Q: The target is a CBS domain-containing protein from Gammaproteobacteria: MTLNDVLRNKPDGVITVPASTDLLEAIHTMCDRKVGALLVKSEDDKLLGIATERDILRYCSANKGQLQGAVVNDAMTRKLVVATPSTSVDEAMTLMTQHHFRHLPVLEDEVPIGMISIGDLVKAQLTDITVEATYLREYINYC

The starting design is a 65-residue minibinder: PSPEAYEFYDAFMSGETEQETDAAIRARFRELNGGDNDPVKIIDFIDRMWLEMLEVAVERSRELQ

Predicted complex (target, then binder):
């Protein structure tokens, strides 16, 4: 199973915002779209970083809750680990574990085509295998 | 993985959204830590629980072979 397979089952496309986006507006977008992270792009469509719930909470804590006038650029993470559509689910899980993150941007030809959450990988790990294995175990145990 | 990770995994796979699971994990942190509301501690705990839940998923998939 590849990340392309996982993305095919996700209804939402990639969610990106400019680095100049008001931080409060970014929070509203995350709540409305029910996502834990946003990709951050330049005016030239270059990927600049990722803004996660963790990034925003760290910024909020460091600034004693003063978010007025803050922009995504002030809070985002610039050091990205990214994947491709052909990256396996197992490789993606290893990346998240080794680098301690919950969101993995998926790029095709340097263009963001989606984002995989850790919840997506938890579901993908069992969905196709569990049904078949459970059926076989019940069949064997019946005999 | 911790006993909490198995519990949160089962709830998530039973149909909870990722956001509902995050809320449940947040509530558990507060119960265990006397109502502590430090947002950095809370998100660190949520992140750790999700990594443990991923380990549970791997464990369960290997058991099914």
């Amino acid at each position: 199973m590849t990340l392309n397979d996982v993305l095919r089952n996700k209804p939402d496309g990639v969610i990106t915002v400019p680095a100049s986006t008001d931080l409060l507006e970014a929070i509203h977008t995350m709540c409305d779209r029910k996502v834990g992270a946003l990709l951050v792009k330049s005016e030239d469509d270059k990927l600049l970083g990722i803004a996660t719930e963790r990034d925003i909470l760290r910024y909020c804590s460091a600034n004693k809750g003063q978010l007025q006038g803050a922009v995504v650029n002030d809070a985002m993470t610039r050091k990205l680990v990214v994947a491709t559509p052909s990256t396996s689910v197992d490789e993606a899980m290893t990346l998240m574990t080794q680098h301690h993150f919950r969101h993995l941007p998926v790029l095709e030809d340097e263009v963001p085509i989606g984002m995989i959450s850790i919840g997506d990988l938890v579901k993908a790990q069992l969905t196709d295998i569990t049904v078949e294995a459970t059926y076989l175990r019940e069949y064997i145990n019946y005999c | 993985p911790s006993p909490e990770a198995y519990e949160f995994y089962d709830a998530f796979m039973s149909g909870e959204t990722e956001q509902e699971t995050d809320a449940a994990i947040r509530a558990r942190f507060r119960e265990l830590n006397g109502g502590d509301n430090d947002p950095v501690k809370i998100i660190d705990f949520i992140d750790r629980m999700w990594l443990e839940m991923l380990e549970v998923a791997v464990e369960r998939s290997r058991e099914l072979q």

How does it sit on the target?

A: The binder's third helix lays W50, L51, L54, A57 and V58 across a largely nonpolar patch that includes target M93, I118, L121 and V122. Earlier in that helix, D44 and D47 form salt bridges with target R54, and D47 also with target R102. The first helix rests Y9, F12 and M13 around target V122, while the second makes polar contacts. These structures and all the effects described come from a prediction model, so real binding may differ.

Q: Call the best design so far the template. If it acquires M13K, which way would binding move?

A: Sharply downward, most likely. M13 lies against target V122, K123 and L126, whereas the mutant cannot be placed on the target with confidence. A positive charge is plausibly unwelcome beside two nonpolar side chains and another lysine.

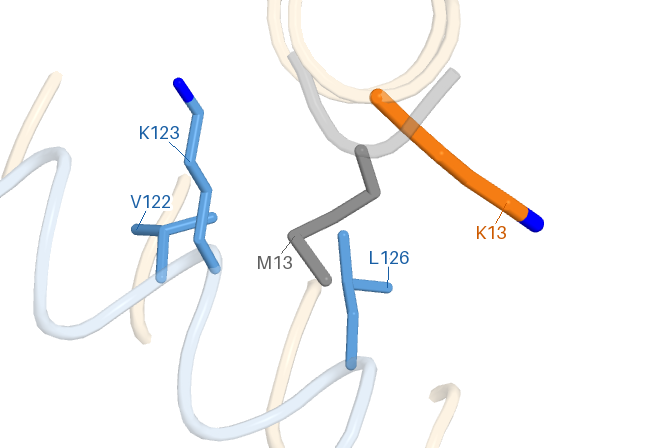
M13K beside target V122, K123 and L126, with the old side chain gray, the new one orange and target residues blue. Throughout, dashed lines are the polar contacts of just the one model drawn; a bond that most other predictions lack is treated as absent in the text.

Q: Does the S61R mutant still hold onto the target as well as before?

A: Yes, and it is predicted to hold better. Late in the third helix, arginine keeps serine's hydrogen bond to target Q125 and also reaches target I129. That reach may explain the gain, although binder L51 loses touch with target I118. S61R enters the template.

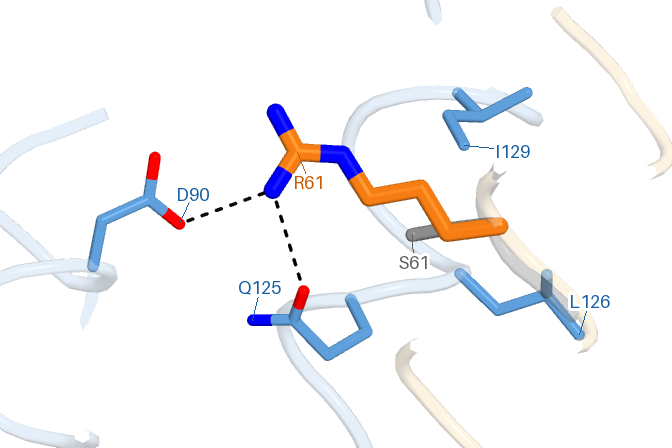
S61R with target D90, Q125, L126 and I129.

Q: Suppose Y9R were introduced. What would happen to binding?

A: It would probably weaken. Tyrosine leans on target V122, while arginine lies against target L126. Binder A57 makes the same switch, so new contacts with L126 seem not to repay the lost cover over V122.

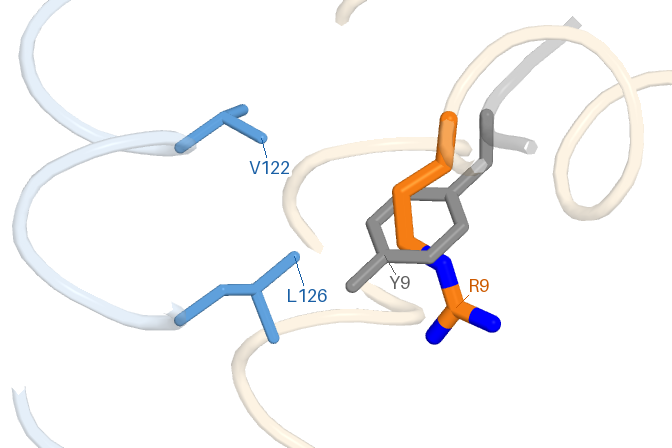
Y9R with target V122 and L126.

Q: Up, down or flat: how does E18L affect binding?

A: Down, by prediction. In the second helix, E18 forms a salt bridge with target R102 and a hydrogen bond with target S117. Leucine can supply neither and only grazes S117, suggesting this spot needs a polar group.

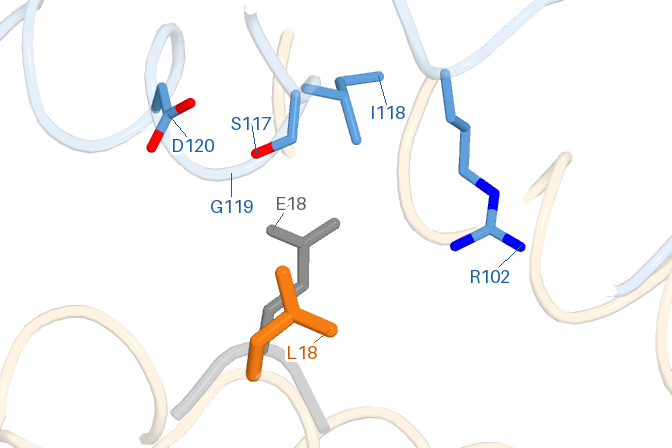
E18L with target R102 and S117 through D120.

Q: Is Q19F an improvement or a regression over the template?

A: A predicted improvement. In the template, Q19 only brushes target K34 and V35, while phenylalanine settles against K34, presumably along the lysine's hydrocarbon stem. Binder R26 also gains a salt bridge with target E53, and L51 regains target I118. Q19F joins S61R in the template.

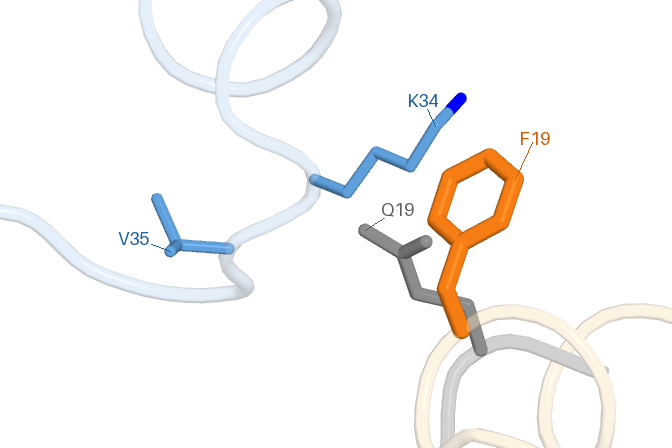
Q19F with target K34 and V35.

Q: If the template acquires L54D, which direction would binding take?

A: Steeply downward, most likely. Binder L54 nestles among target M93, I118, L121 and V122. Aspartate keeps only M93 of these and adds a hydrogen bond to target Q125, while binder R26, D44 and D47 each lose a salt bridge. Burying a charge in this greasy patch is probably costly.

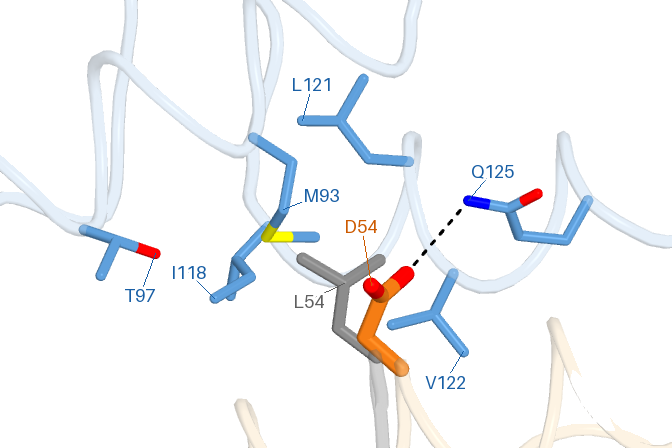
L54D with target M93, I118, L121, V122 and Q125.

Q: Does the R61S mutant hold on as well as the template?

A: No, it is expected to hold less well. R61 now has a salt bridge with target D90 besides its contacts with Q125 and I129. Serine scarcely reaches Q125, which again argues for a long side chain here.

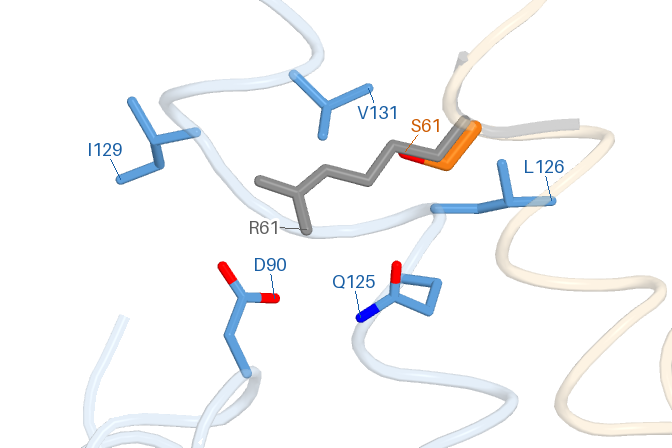
R61S with target D90, Q125 and I129.

Q: Suppose the substitution were L54M. What would happen?

A: Probably little change in binding. Methionine meets the same target residues as leucine, M93, I118, L121 and V122, so a similarly sized nonpolar chain appears sufficient. The template keeps leucine.

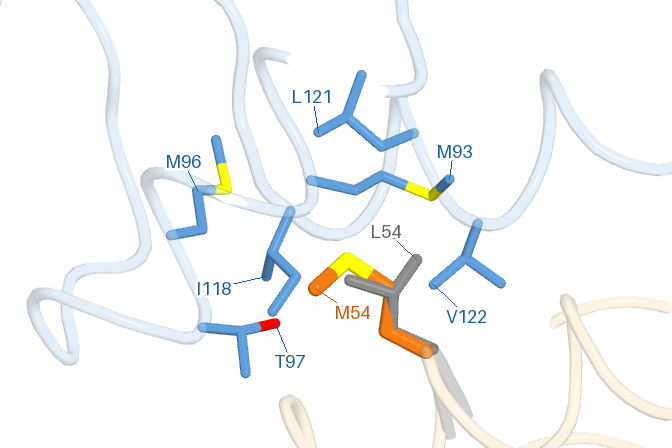
L54M with target M93, I118, L121 and V122.

Q: Up, down or flat for V58W?

A: Down, in the model. Both valine and tryptophan touch target M93, and the larger ring finds no new partner. It may be too bulky, but the contacts do not explain the loss.

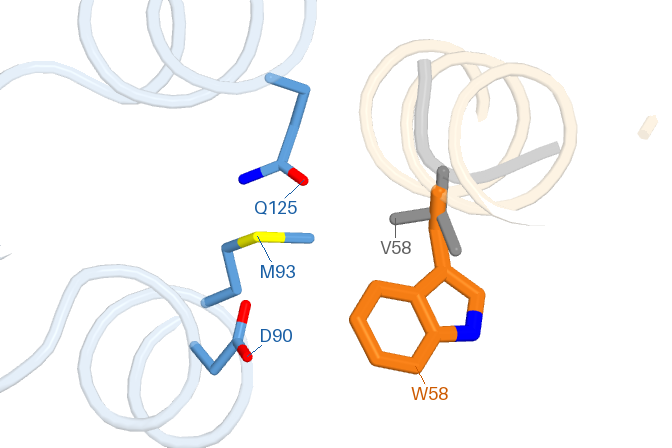
V58W with target D90, M93 and Q125.

Q: On the present template, which carries F19, is Y9R an improvement or a regression?

A: A large predicted regression. Once more, binder positions 9 and 57 trade target V122 for L126. Seeing this in both backgrounds supports the importance of covering V122, though it leaves the steeper drop unexplained.

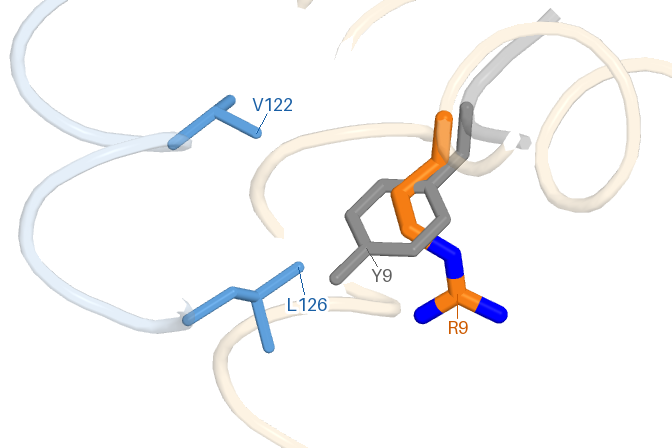
Y9R in the F19 template, with target V122 and L126.

Q: Were the template to acquire W50H, where would binding go?

A: Far downward, most likely. W50 spans target R102, I118, G119 and V122. The smaller, more polar histidine retains only R102 and I118, and binder L51 also slips off I118. Tryptophan's broad ring seems necessary to cover this surface.

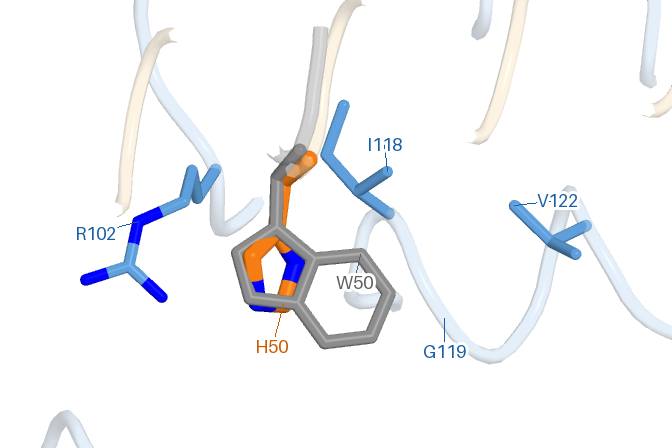
W50H with target R102, I118, G119 and V122.

Q: Does the I46E mutant keep the template's hold on the target?

A: No, its computed hold is weaker. I46, in the third helix, hardly meets target R102. Glutamate forms a salt bridge with that arginine, but binder D47 loses its own, so the acids may be competing. A new bridge from binder D44 to target R58 evidently does not compensate.

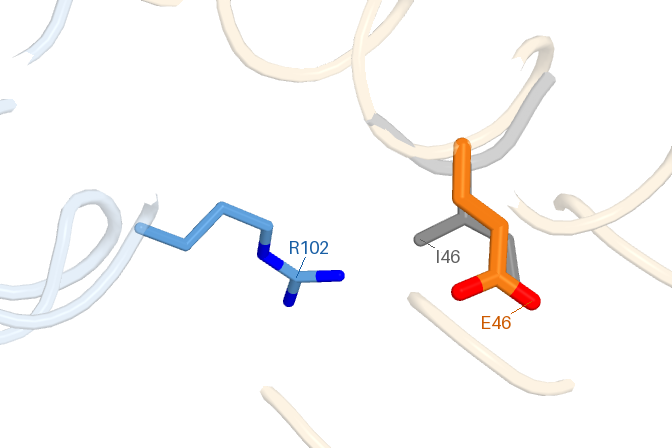
I46E with target R102.

Q: Suppose W50K were introduced. How would binding respond?

A: It would probably weaken. Like histidine, lysine keeps target R102 and I118 but gives up G119 and V122. Binder E18 gains a hydrogen bond to the target's G119 backbone, yet a slender charged chain looks a poor replacement for the ring.

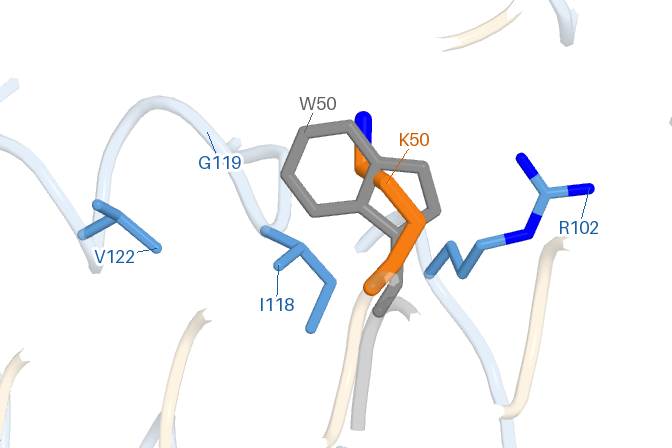
W50K with target R102, I118, G119 and V122.

Q: Up, down or flat: what does R62A do to binding?

A: Flat, as modelled. Neither residue makes lasting contact with the target from this spot near the binder's end, which probably explains the tolerance. The template keeps R62.

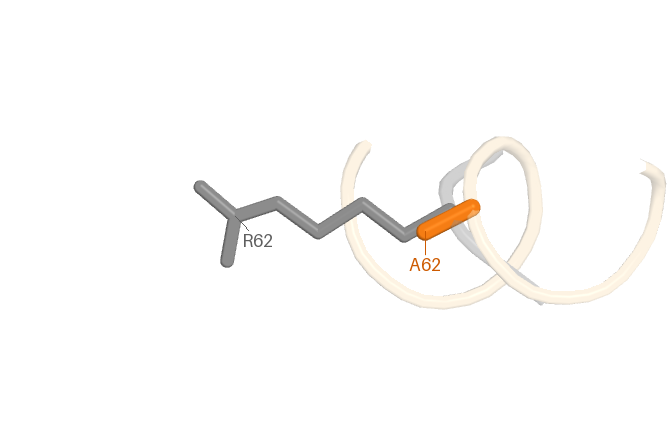
R62A, with no target residue near enough to draw.

Q: Is R61K an improvement or a regression?

A: Neither; it is predicted to perform on par. Lysine lies along target Q125 and I129 and forms a salt bridge with target D128 instead of D90. Either long, positive side chain seems to serve, and arginine stays.

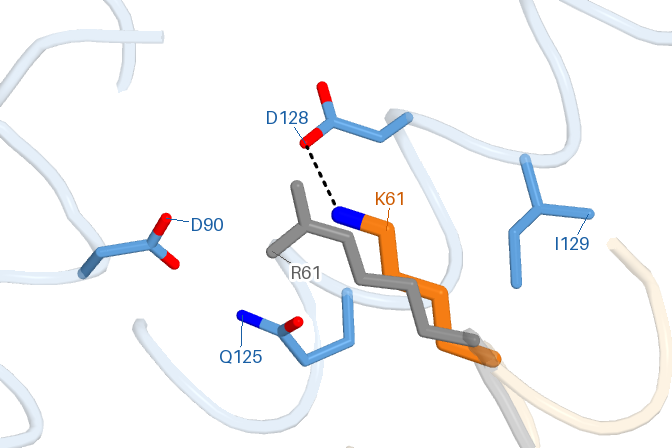
R61K with target D90, Q125, D128 and I129.

Q: If the template takes on L51F, which way would binding move?

A: Upward, most likely. Leucine touches target T97 and I118; phenylalanine keeps both and adds M96, H100 and R102. The ring appears to fill room between the target's helices and loop, outweighing a lost salt bridge from binder D22 to target R102. L51F is carried forward.

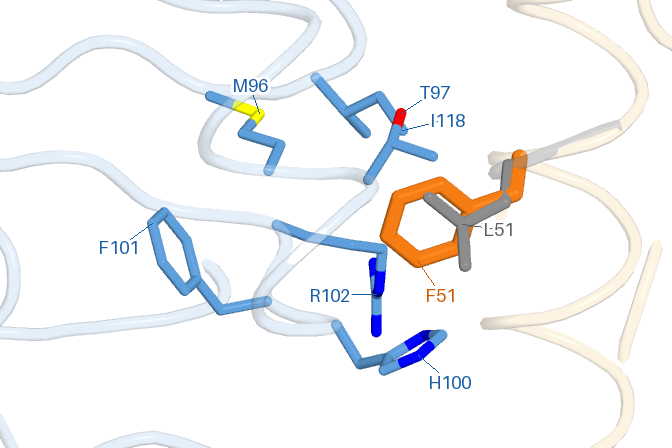
L51F with target M96, T97, H100, R102 and I118.

Q: Does the A57Y mutant hold on as well as this new template?

A: No, it is predicted to hold far less well. Alanine sits against target V122 and Q125. Tyrosine adds target M93 and a hydrogen bond to Q125, but binder W50 loses target V122, and binder L54 loses both L121 and V122. The ring probably wedges the central interface apart.

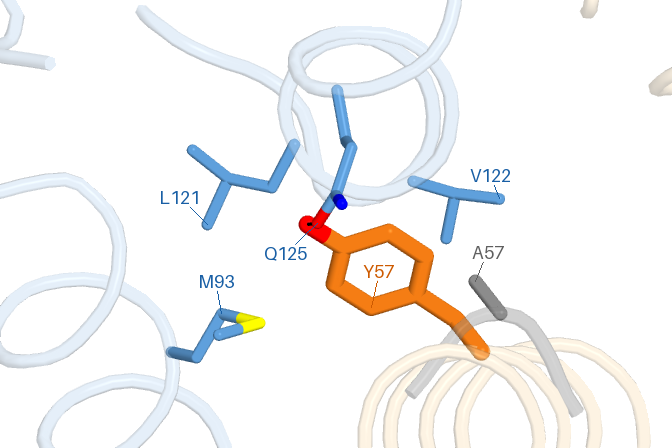
A57Y with target M93, L121, V122 and Q125.

Q: Suppose F19R were introduced. What would become of binding?

A: It would likely weaken. Arginine still lies against target K34 and pairs with target E53, but binder R26 loses its bridge to E53. Binder E18 and D22 regain bridges to target R102, while F51 parts from R102 and I43 from E53. The reshuffled charges apparently do not repay the lost packing.

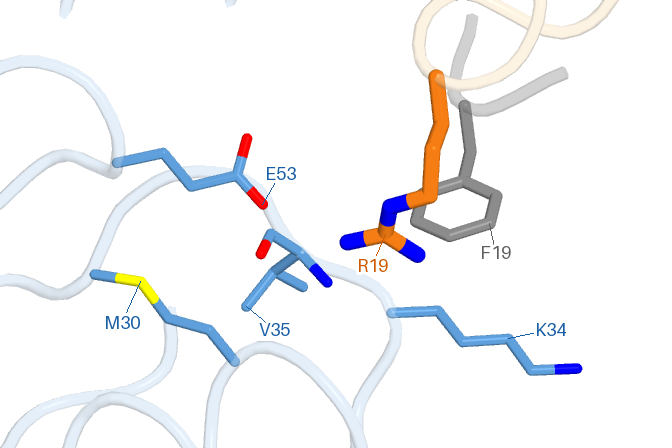
F19R with target M30, K34, V35 and E53.

Q: Up, down or flat for F12Y?

A: Flat, by prediction. Both rings rest on target G119, V122 and K123. Tyrosine adds a hydrogen bond to the G119 backbone, which may merely replace bonds to water. The template keeps F12.

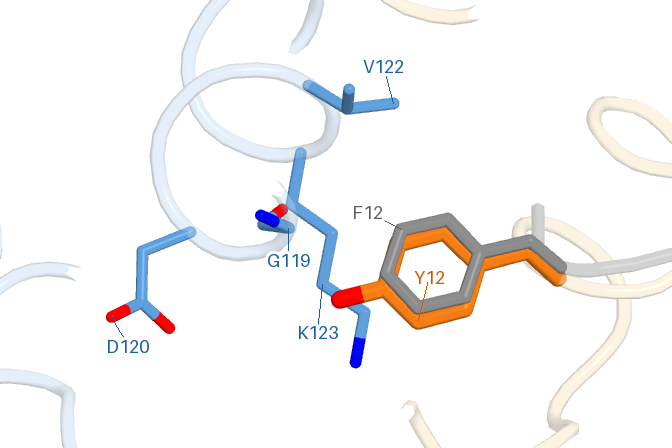
F12Y with target G119, D120, V122 and K123.

Q: Which design is best overall?

A: The one carrying Q19F, L51F and S61R. It has a confidently modelled interface and is predicted to bind far better than the starting design.

Its sequence is: PSPEAYEFYDAFMSGETEFETDAAIRARFRELNGGDNDPVKIIDFIDRMWFEMLEVAVERRRELQ

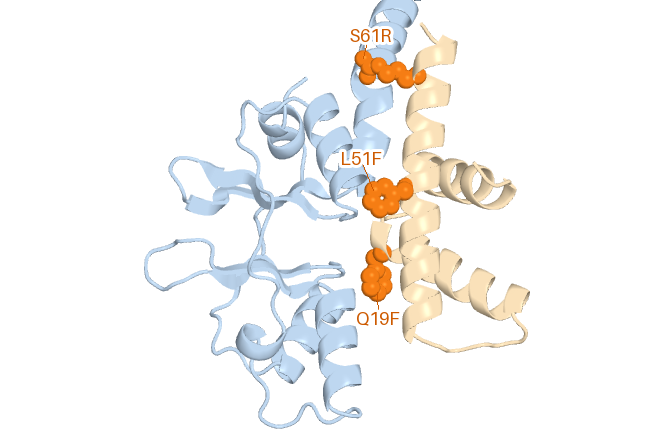
The final complex, with the target pale blue, the binder pale orange and the side chains of Q19F, L51F and S61R as orange spheres.

Q: What does this target want from a binder?

A: The predictions favor a close nonpolar fit over target M93, I118, L121 and V122. On the binder, that means tryptophan at 50, phenylalanine at 51, leucine or methionine at 54, and small residues at 57 and 58. Binder Y9, M13 and either phenylalanine or tyrosine at 12 complete the cover around target V122 and K123.

At the edges, they favor phenylalanine at binder position 19 against target K34, glutamate at 18 beside target S117, and arginine or lysine at 61 reaching target Q125 and I129. Binder D44 and D47 pair with the target's arginines, though neither is varied here.

They disfavor charges at binder positions 9, 13, 50 and 54, a smaller ring at 50, and bulky rings at 57 or 58. They also discourage new salt bridges that displace existing ones, as with I46E and F19R.